Side-chain swaps in a nanobody designed against a tRNA methyltransferase

The target is tRNA (pseudouridine(54)-N(1))-methyltransferase.

Target sequence: MSMILTLIWGENLQRRFAIIGHLAPSSGKLNLNDLAGGAGRMDVLVRAVNAALFVSHGIRRDTHVTLLLCGGPGPDRRIWFNGETLAGVRPDERSIAGQIKAILKRPVPPIGTFDEVTQGIFDTGGGLAETLSEWDREGVQLHVLDADGKALDSVVESERIGFLLSDHLPFTETEIQMTAELPRVSLGADWLQGHACVTIVHHGLDSR

Starting nanobody, numbered sequentially along the chain: EVQLVESGGGLVQAGGSLRLSCVASGITLKDSESAWYRQPPGNERDWVATILQEYTEYADSVKGRFTVSRDNAKNTLYLQMNSLEPEDTATYYCWDKEAQIWGQGTLVTVSS

In silico complex, binder last:
Amino acid sequence: MSMILTLIWGENLQRRFAIIGHLAPSSGKLNLNDLAGGAGRMDVLVRAVNAALFVSHGIRRDTHVTLLLCGGPGPDRRIWFNGETLAGVRPDERSIAGQIKAILKRPVPPIGTFDEVTQGIFDTGGGLAETLSEWDREGVQLHVLDADGKALDSVVESERIGFLLSDHLPFTETEIQMTAELPRVSLGADWLQGHACVTIVHHGLDSR
Amino acid sequence: EVQLVESGGGLVQAGGSLRLSCVASGITLKDSESAWYRQPPGNERDWVATILQEYTEYADSVKGRFTVSRDNAKNTLYLQMNSLEPEDTATYYCWDKEAQIWGQGTLVTVSS
């Protein structure tokens, strides 16, 4: 596996989203006709991928999305969509979910092994702890979305800026403890759906 | 030794009810993520329901008919199955995330 991030990223700013799917399956069957009401709320994750990576006529080439699939069966899994190289995925829920479906049938790779399963889509083991460690080593300035955080306009844009989102469930106590030292960012008082949060972050950063 | 043991399966007529149990030993289910799966004859294992603390999620095919729950005092995961249909015929398995193990399964047969 190549370290695609180091080969592509130069002077361009990079935006990363990590989205926790607490109940989303990490392996096994995924029924594409049941996303809206089933599959551990995989629909929440798929909508967030769509909002993060697609504009009306293209792909955000500066944006990366990592889904943390925590629902089992088996070990935690991460699926990384690299907007810089992504191809062959239509900007719709079914196409994105189809890519995930194919990945879930494969064995979960070892932590630290990033298998490119299709162009711009990578499969790897691990969960939040591994993501935090890896992104810290890569110099990602990671922020946790939190209603009690600082306003988005106070966030200093950096070469690699990151945002951690939950799915439809709040962060667990363990997740809060693991991220206690990270800055918190608020998008307002209301609890927003993940794809709306992604859109607001993009808009806030785009307007600078 | 860590084990999950399912019970409560059997033959039931369409429209009937069953309650499946999954008793855990060697681990504590209280704060773990646990799930029910089922494997219809000749088919892949399908997700049915998951419980994490107070939160539950269900496959569309069972939503409104099945309820997953946990009794922490008995260290037992339950699946209450109502309004059973022949399509619910399967071997039902419990799975626990912390232990990363499956039970041996319990067979449910729903007749017309």

All structures and binding outcomes here are computed predictions rather than measurements.

(1) The first round examines E57→V in the binder's CDR2, and the predicted result is a loss relative to the parent, the best design so far. Glutamate lies against target L23 and R41 and hydrogen-bonds to H168. Valine keeps only L23, so the position probably needs a longer, polar side chain.

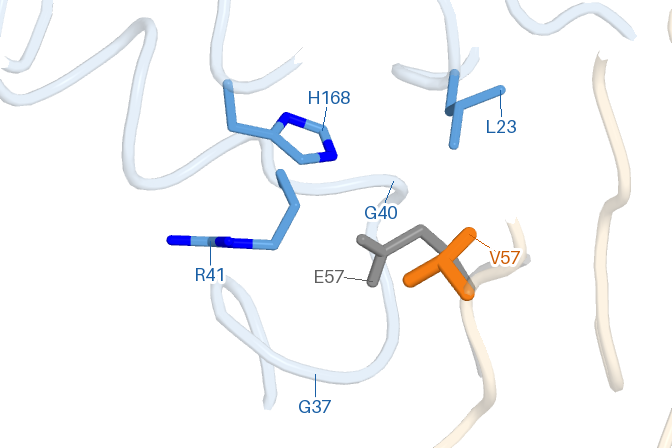
E57→V near target L23, R41 and H168, with the old side chain gray, the new one orange and target residues blue. Each close-up shows one of several predicted models, with close polar atoms joined by dashes; some don't hold up in repeat predictions, and the text doesn't count them.

(2) If L52→Y is tested in CDR2, it should come out behind the parent. Leucine makes a hydrophobic contact with target L23, whereas tyrosine meets T172 instead, perhaps because the ring does not fit the same space. Binder K63 also loses its hydrogen bond to the backbone of target G37.

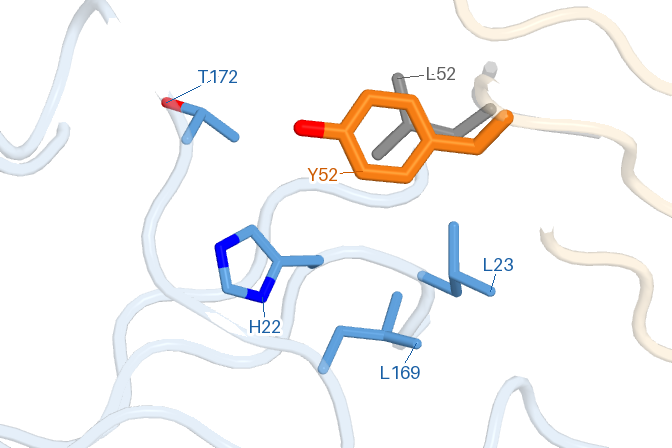
L52→Y with target H22, L23, L169 and T172.

(3) When L52→I and the CDR3 swap Q100→T are introduced together, predicted binding weakens. Isoleucine trades target L23 for H22 and T172, and threonine gives up glutamine's contact and backbone hydrogen bond with target G74. Among other shifts, binder E57 loses target R41 and H168. Either swap could be responsible.

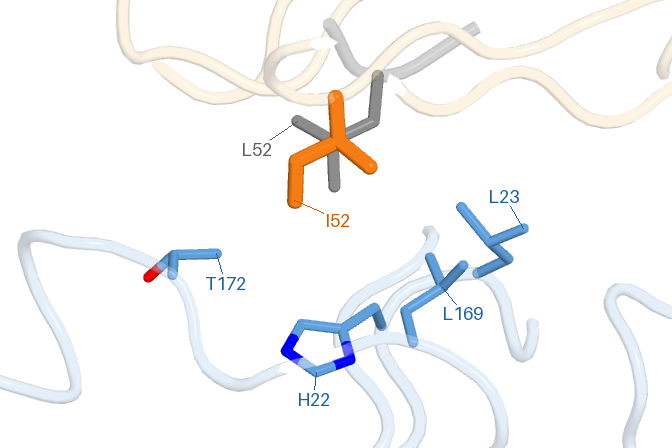
L52→I with target H22, L23, L169 and T172.

(4) The CDR2 variant T50→S is predicted to be a stronger binder and becomes the parent. Threonine only grazes target L23, while serine settles against it. Binder L52 gains target H22, and binder E57 rests against H168. Removing the methyl branch may let this face sit closer.

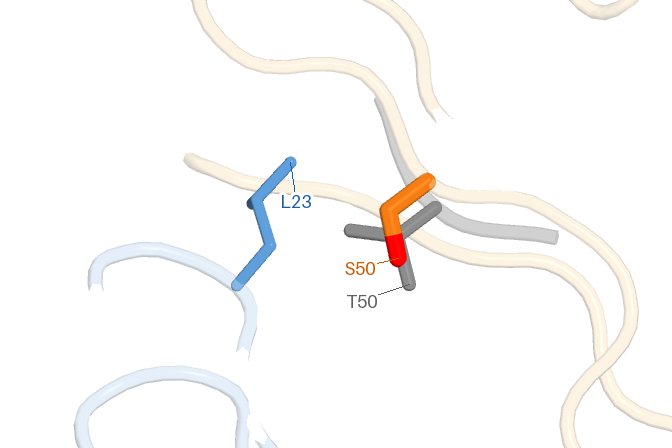
T50→S beside target L23.

(5) For T28→S in CDR1, the computed result is parity with the parent, which is retained. Neither side chain makes a lasting contact with the target, consistent with a position outside the interface.

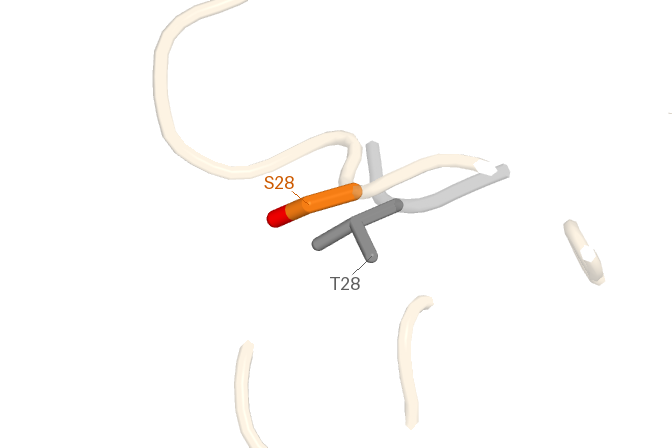
T28→S, with no target residue close enough to draw.

(6) The CDR2 swap Y55→Q is expected to fall behind the parent. Tyrosine covers target L169 and P170, but glutamine retains only L169. A flat aromatic ring stacks well on proline, which probably explains the difference.

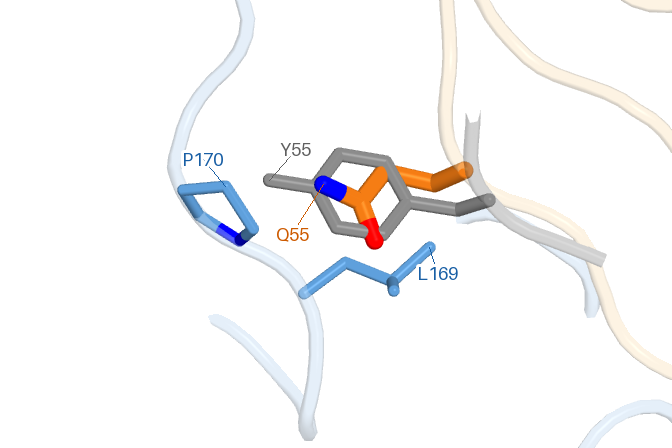
Y55→Q with target L169 and P170.

(7) Introducing S50→N leaves predicted binding essentially unchanged, and serine stays. Asparagine also rests against target L23. Binder E57 gains a hydrogen bond to the backbone of target G40 but stops leaning on R41 and H168, and binder D60 draws back from target D34. These changes may roughly cancel.

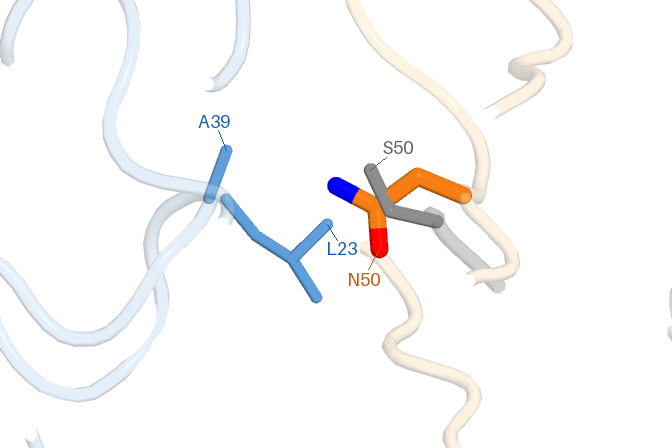
S50→N with target L23 and A39.

(8) As a variant of the parent, L52→F is modelled as a far weaker binder. Phenylalanine keeps target H22 but, like tyrosine, leaves L23 for T172. Since this ring has no hydroxyl, the difficulty seems to be shape rather than polarity.

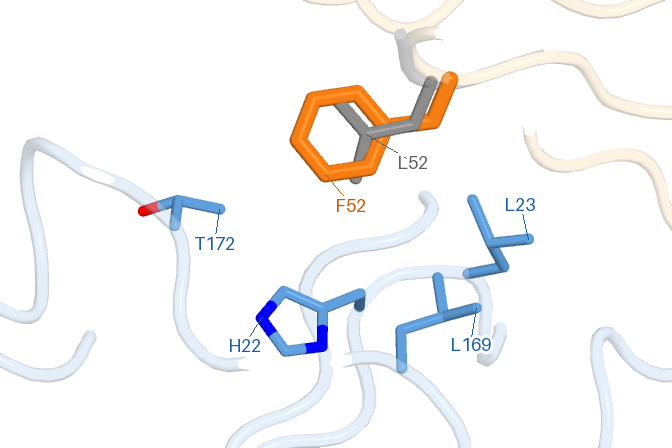
L52→F with target H22, L23, L169 and T172.

(9) This round pairs L52→W with Y58→F, both in CDR2, and the prediction is a large loss. Tryptophan abandons target H22 and L23 for L169 and T172, while either ring at binder position 58 only brushes target G37 and G38. The earlier aromatic swaps cast suspicion on position 52, although this pair does not isolate it.

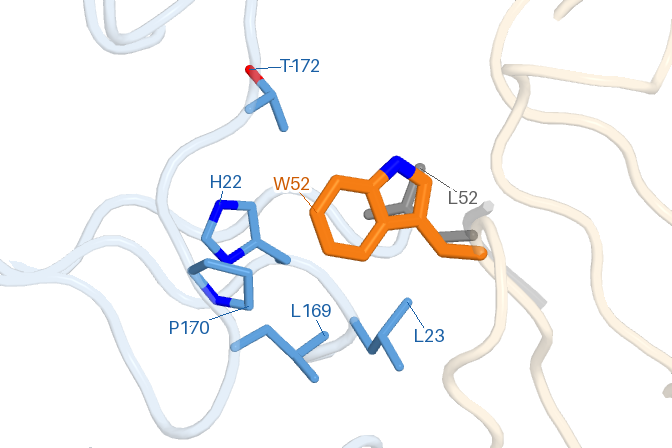
L52→W with target H22, L23, L169, P170 and T172.

(10) With W95→I in CDR3, the design should finish far behind the parent. Tryptophan lies across target G71, G72 and P73, where the glycines leave backbone exposed to a broad ring. The isoleucine variant cannot be placed reliably on the target, suggesting that the ring anchors the complex.

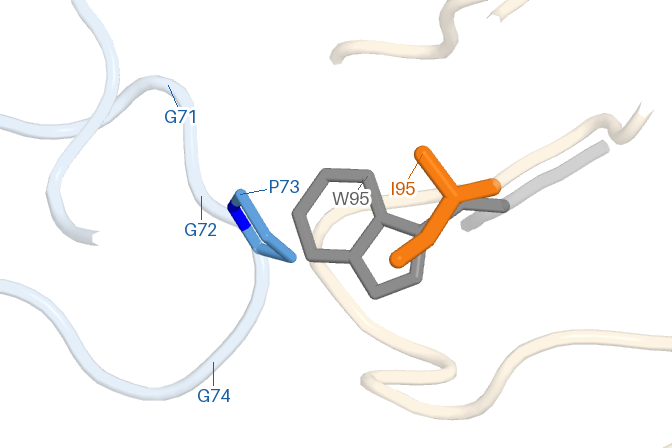
W95→I with the target loop from G71 to G74.

(11) When Y58→M is introduced, predicted binding improves, and the swap is carried forward. Tyrosine skims target G37 and G38, methionine skims only G37, and binder E57 loses its contact with target R41. The contacts do not explain the gain.

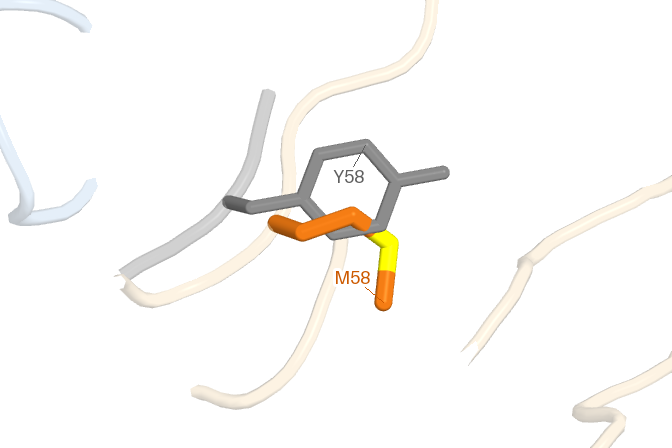
Y58→M, with no target residue close enough to draw.

(12) The double variant W95→D, Q100→A is predicted to bind far more weakly. It removes both the ring covering target G71 to P73 and the amide bonded to the G74 backbone, and no dependable binding arrangement emerges. Losing tryptophan may suffice, as in round 10, but the effects are not separated here.

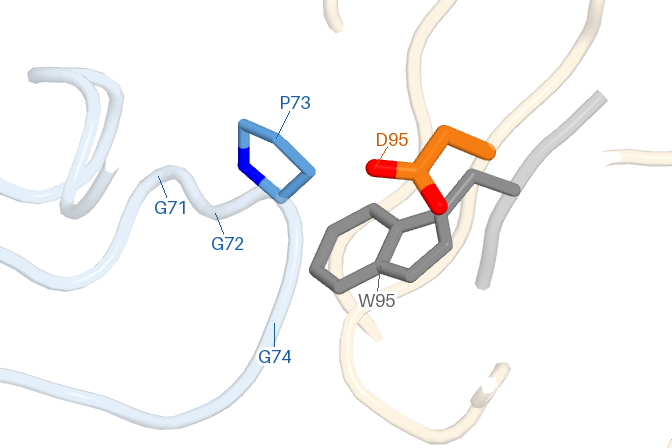
W95→D with the target loop from G71 to G74.

(13) For E54→D in CDR2, the modelled outcome matches the parent, so glutamate remains. The swap shortens the side chain while keeping its charge, and neither form engages the target steadily.

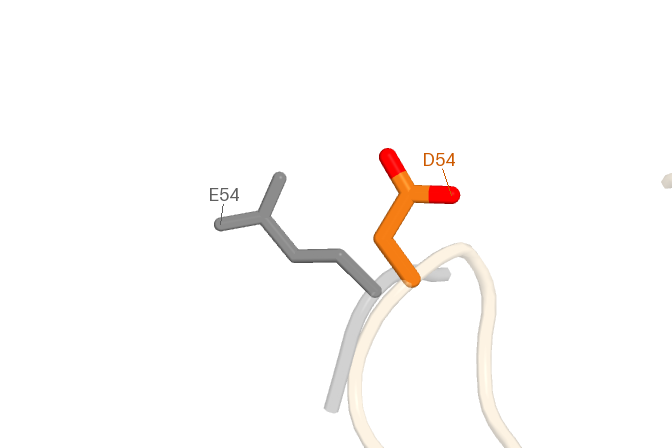
E54→D, with no target residue close enough to draw.

(14) If Y55→S and Q100→E are tested together, they should trail the parent by a wide margin. Serine keeps target L169 but loses P170, as glutamine did. Glutamate loses target G74, plausibly because it lacks the amide hydrogens to donate to a backbone carbonyl. Binder E57 regains target R41, apparently without compensating, and the share due to each swap is unknown.

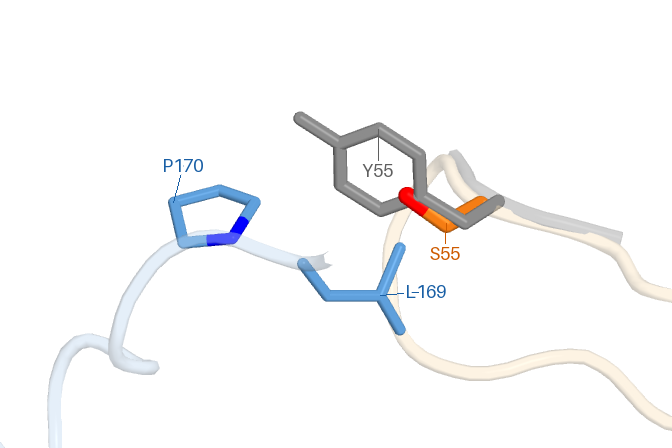
Y55→S with target L169 and P170.

(15) Introducing T28→S and E33→P into CDR1 improves predicted binding, and both enter the parent. Position 28 remains away from the target. Glutamate 33 rests against target L23, whereas proline only brushes H22 and L23. Binder W95 extends to target G74, and binder D60 loses a backbone hydrogen bond with target G37. Because T28→S alone was neutral in an earlier parent, proline is the likelier cause, possibly by stiffening the end of the loop.

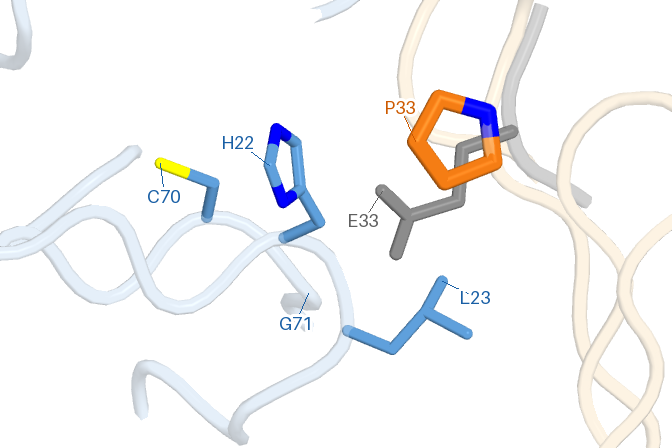
E33→P with target H22, L23, C70 and G71.

(16) The reversion M58→Y is computed to be a weaker binder than the parent. Both residues make only glancing contact with target G37. The result agrees with round 11, though the preference for methionine remains unexplained.

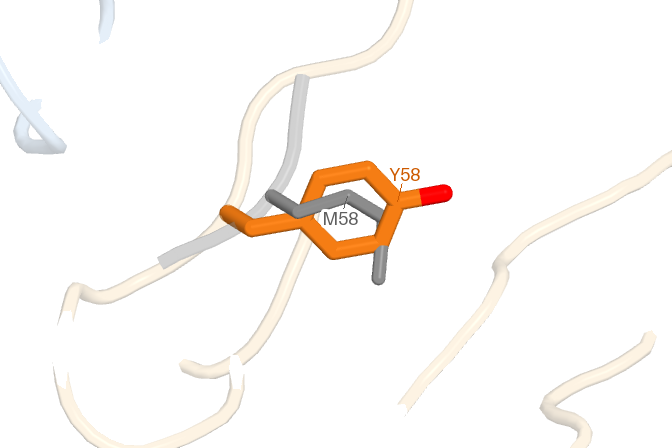
M58→Y, with no target residue close enough to draw.

(17) Combining Y55→I with W95→T gives a large predicted loss. Isoleucine holds target L169 without P170, and threonine merely grazes P73 where tryptophan spanned G71 to G74. Binder Q100 picks up target P75 but loses its hydrogen bond to G74. Both swaps remove a ring from a proline-containing patch, and both may contribute.

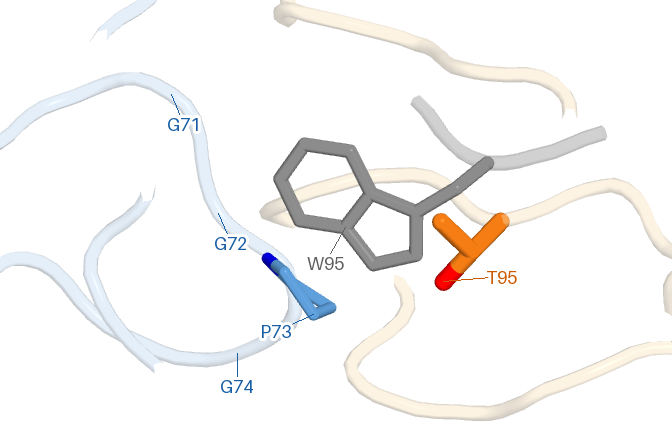
W95→T with the target loop from G71 to G74.

(18) If S50→P is tested, it is expected to land far behind the parent. Proline still contacts target L23, and binder Y37 and D46 gain close contacts with target P73 and K29, respectively. However, binder E57 loses a hydrogen bond to the target G40 backbone. Proline is rigid and has no backbone NH, so it may distort the strand leading into CDR2.

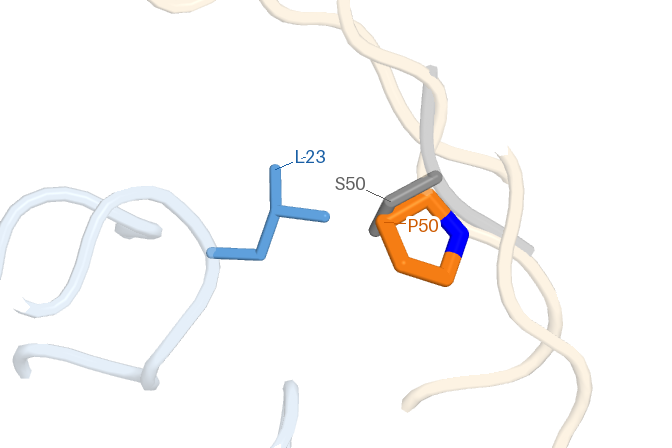
S50→P beside target L23.

The best design is the one from round 15, carrying T28→S, E33→P, T50→S and Y58→M. It is predicted to bind far better than the start, with a confidently modelled interface.

Final sequence: EVQLVESGGGLVQAGGSLRLSCVASGISLKDSPSAWYRQPPGNERDWVASILQEYTEMADSVKGRFTVSRDNAKNTLYLQMNSLEPEDTATYYCWDKEAQIWGQGTLVTVSS

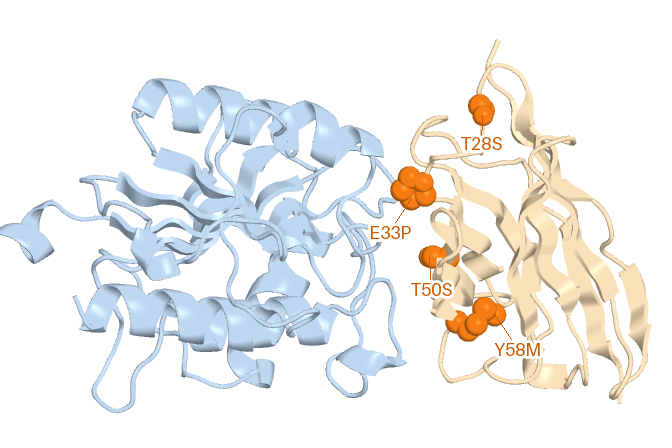
The final complex, with the target pale blue, the binder pale orange and side chains that differ from the start as orange spheres.

Against this target, the predictions favor broad aromatic side chains over the proline-containing loops: binder W95 across target G71 to G74, and binder Y55 on target L169 and P170. Around target L23, they favor leucine at binder position 52 and a small polar residue without a β-branch, serine or asparagine, at 50. Long polar side chains supply hydrogen bonds, from binder E57 to target H168 and the G40 backbone, and from binder Q100 to the G74 backbone, although Q100 is never varied alone. Methionine is preferred to tyrosine at binder position 58, and proline is probably helpful at 33.

The modelled interface also includes salt bridges from binder D46 to target K29 and from binder K97 to target D76. Binder W47 lies on target G38 and A39, binder W102 lies on target P73, and binder D60 sits near the like-charged target D34. None of these binder positions is tested.

The predictions argue against aromatic residues at binder position 52, proline at 50, valine at 57, and replacing the rings at 55 or 95 with smaller side chains. Conservative swaps at 28 and 54 appear to make little difference.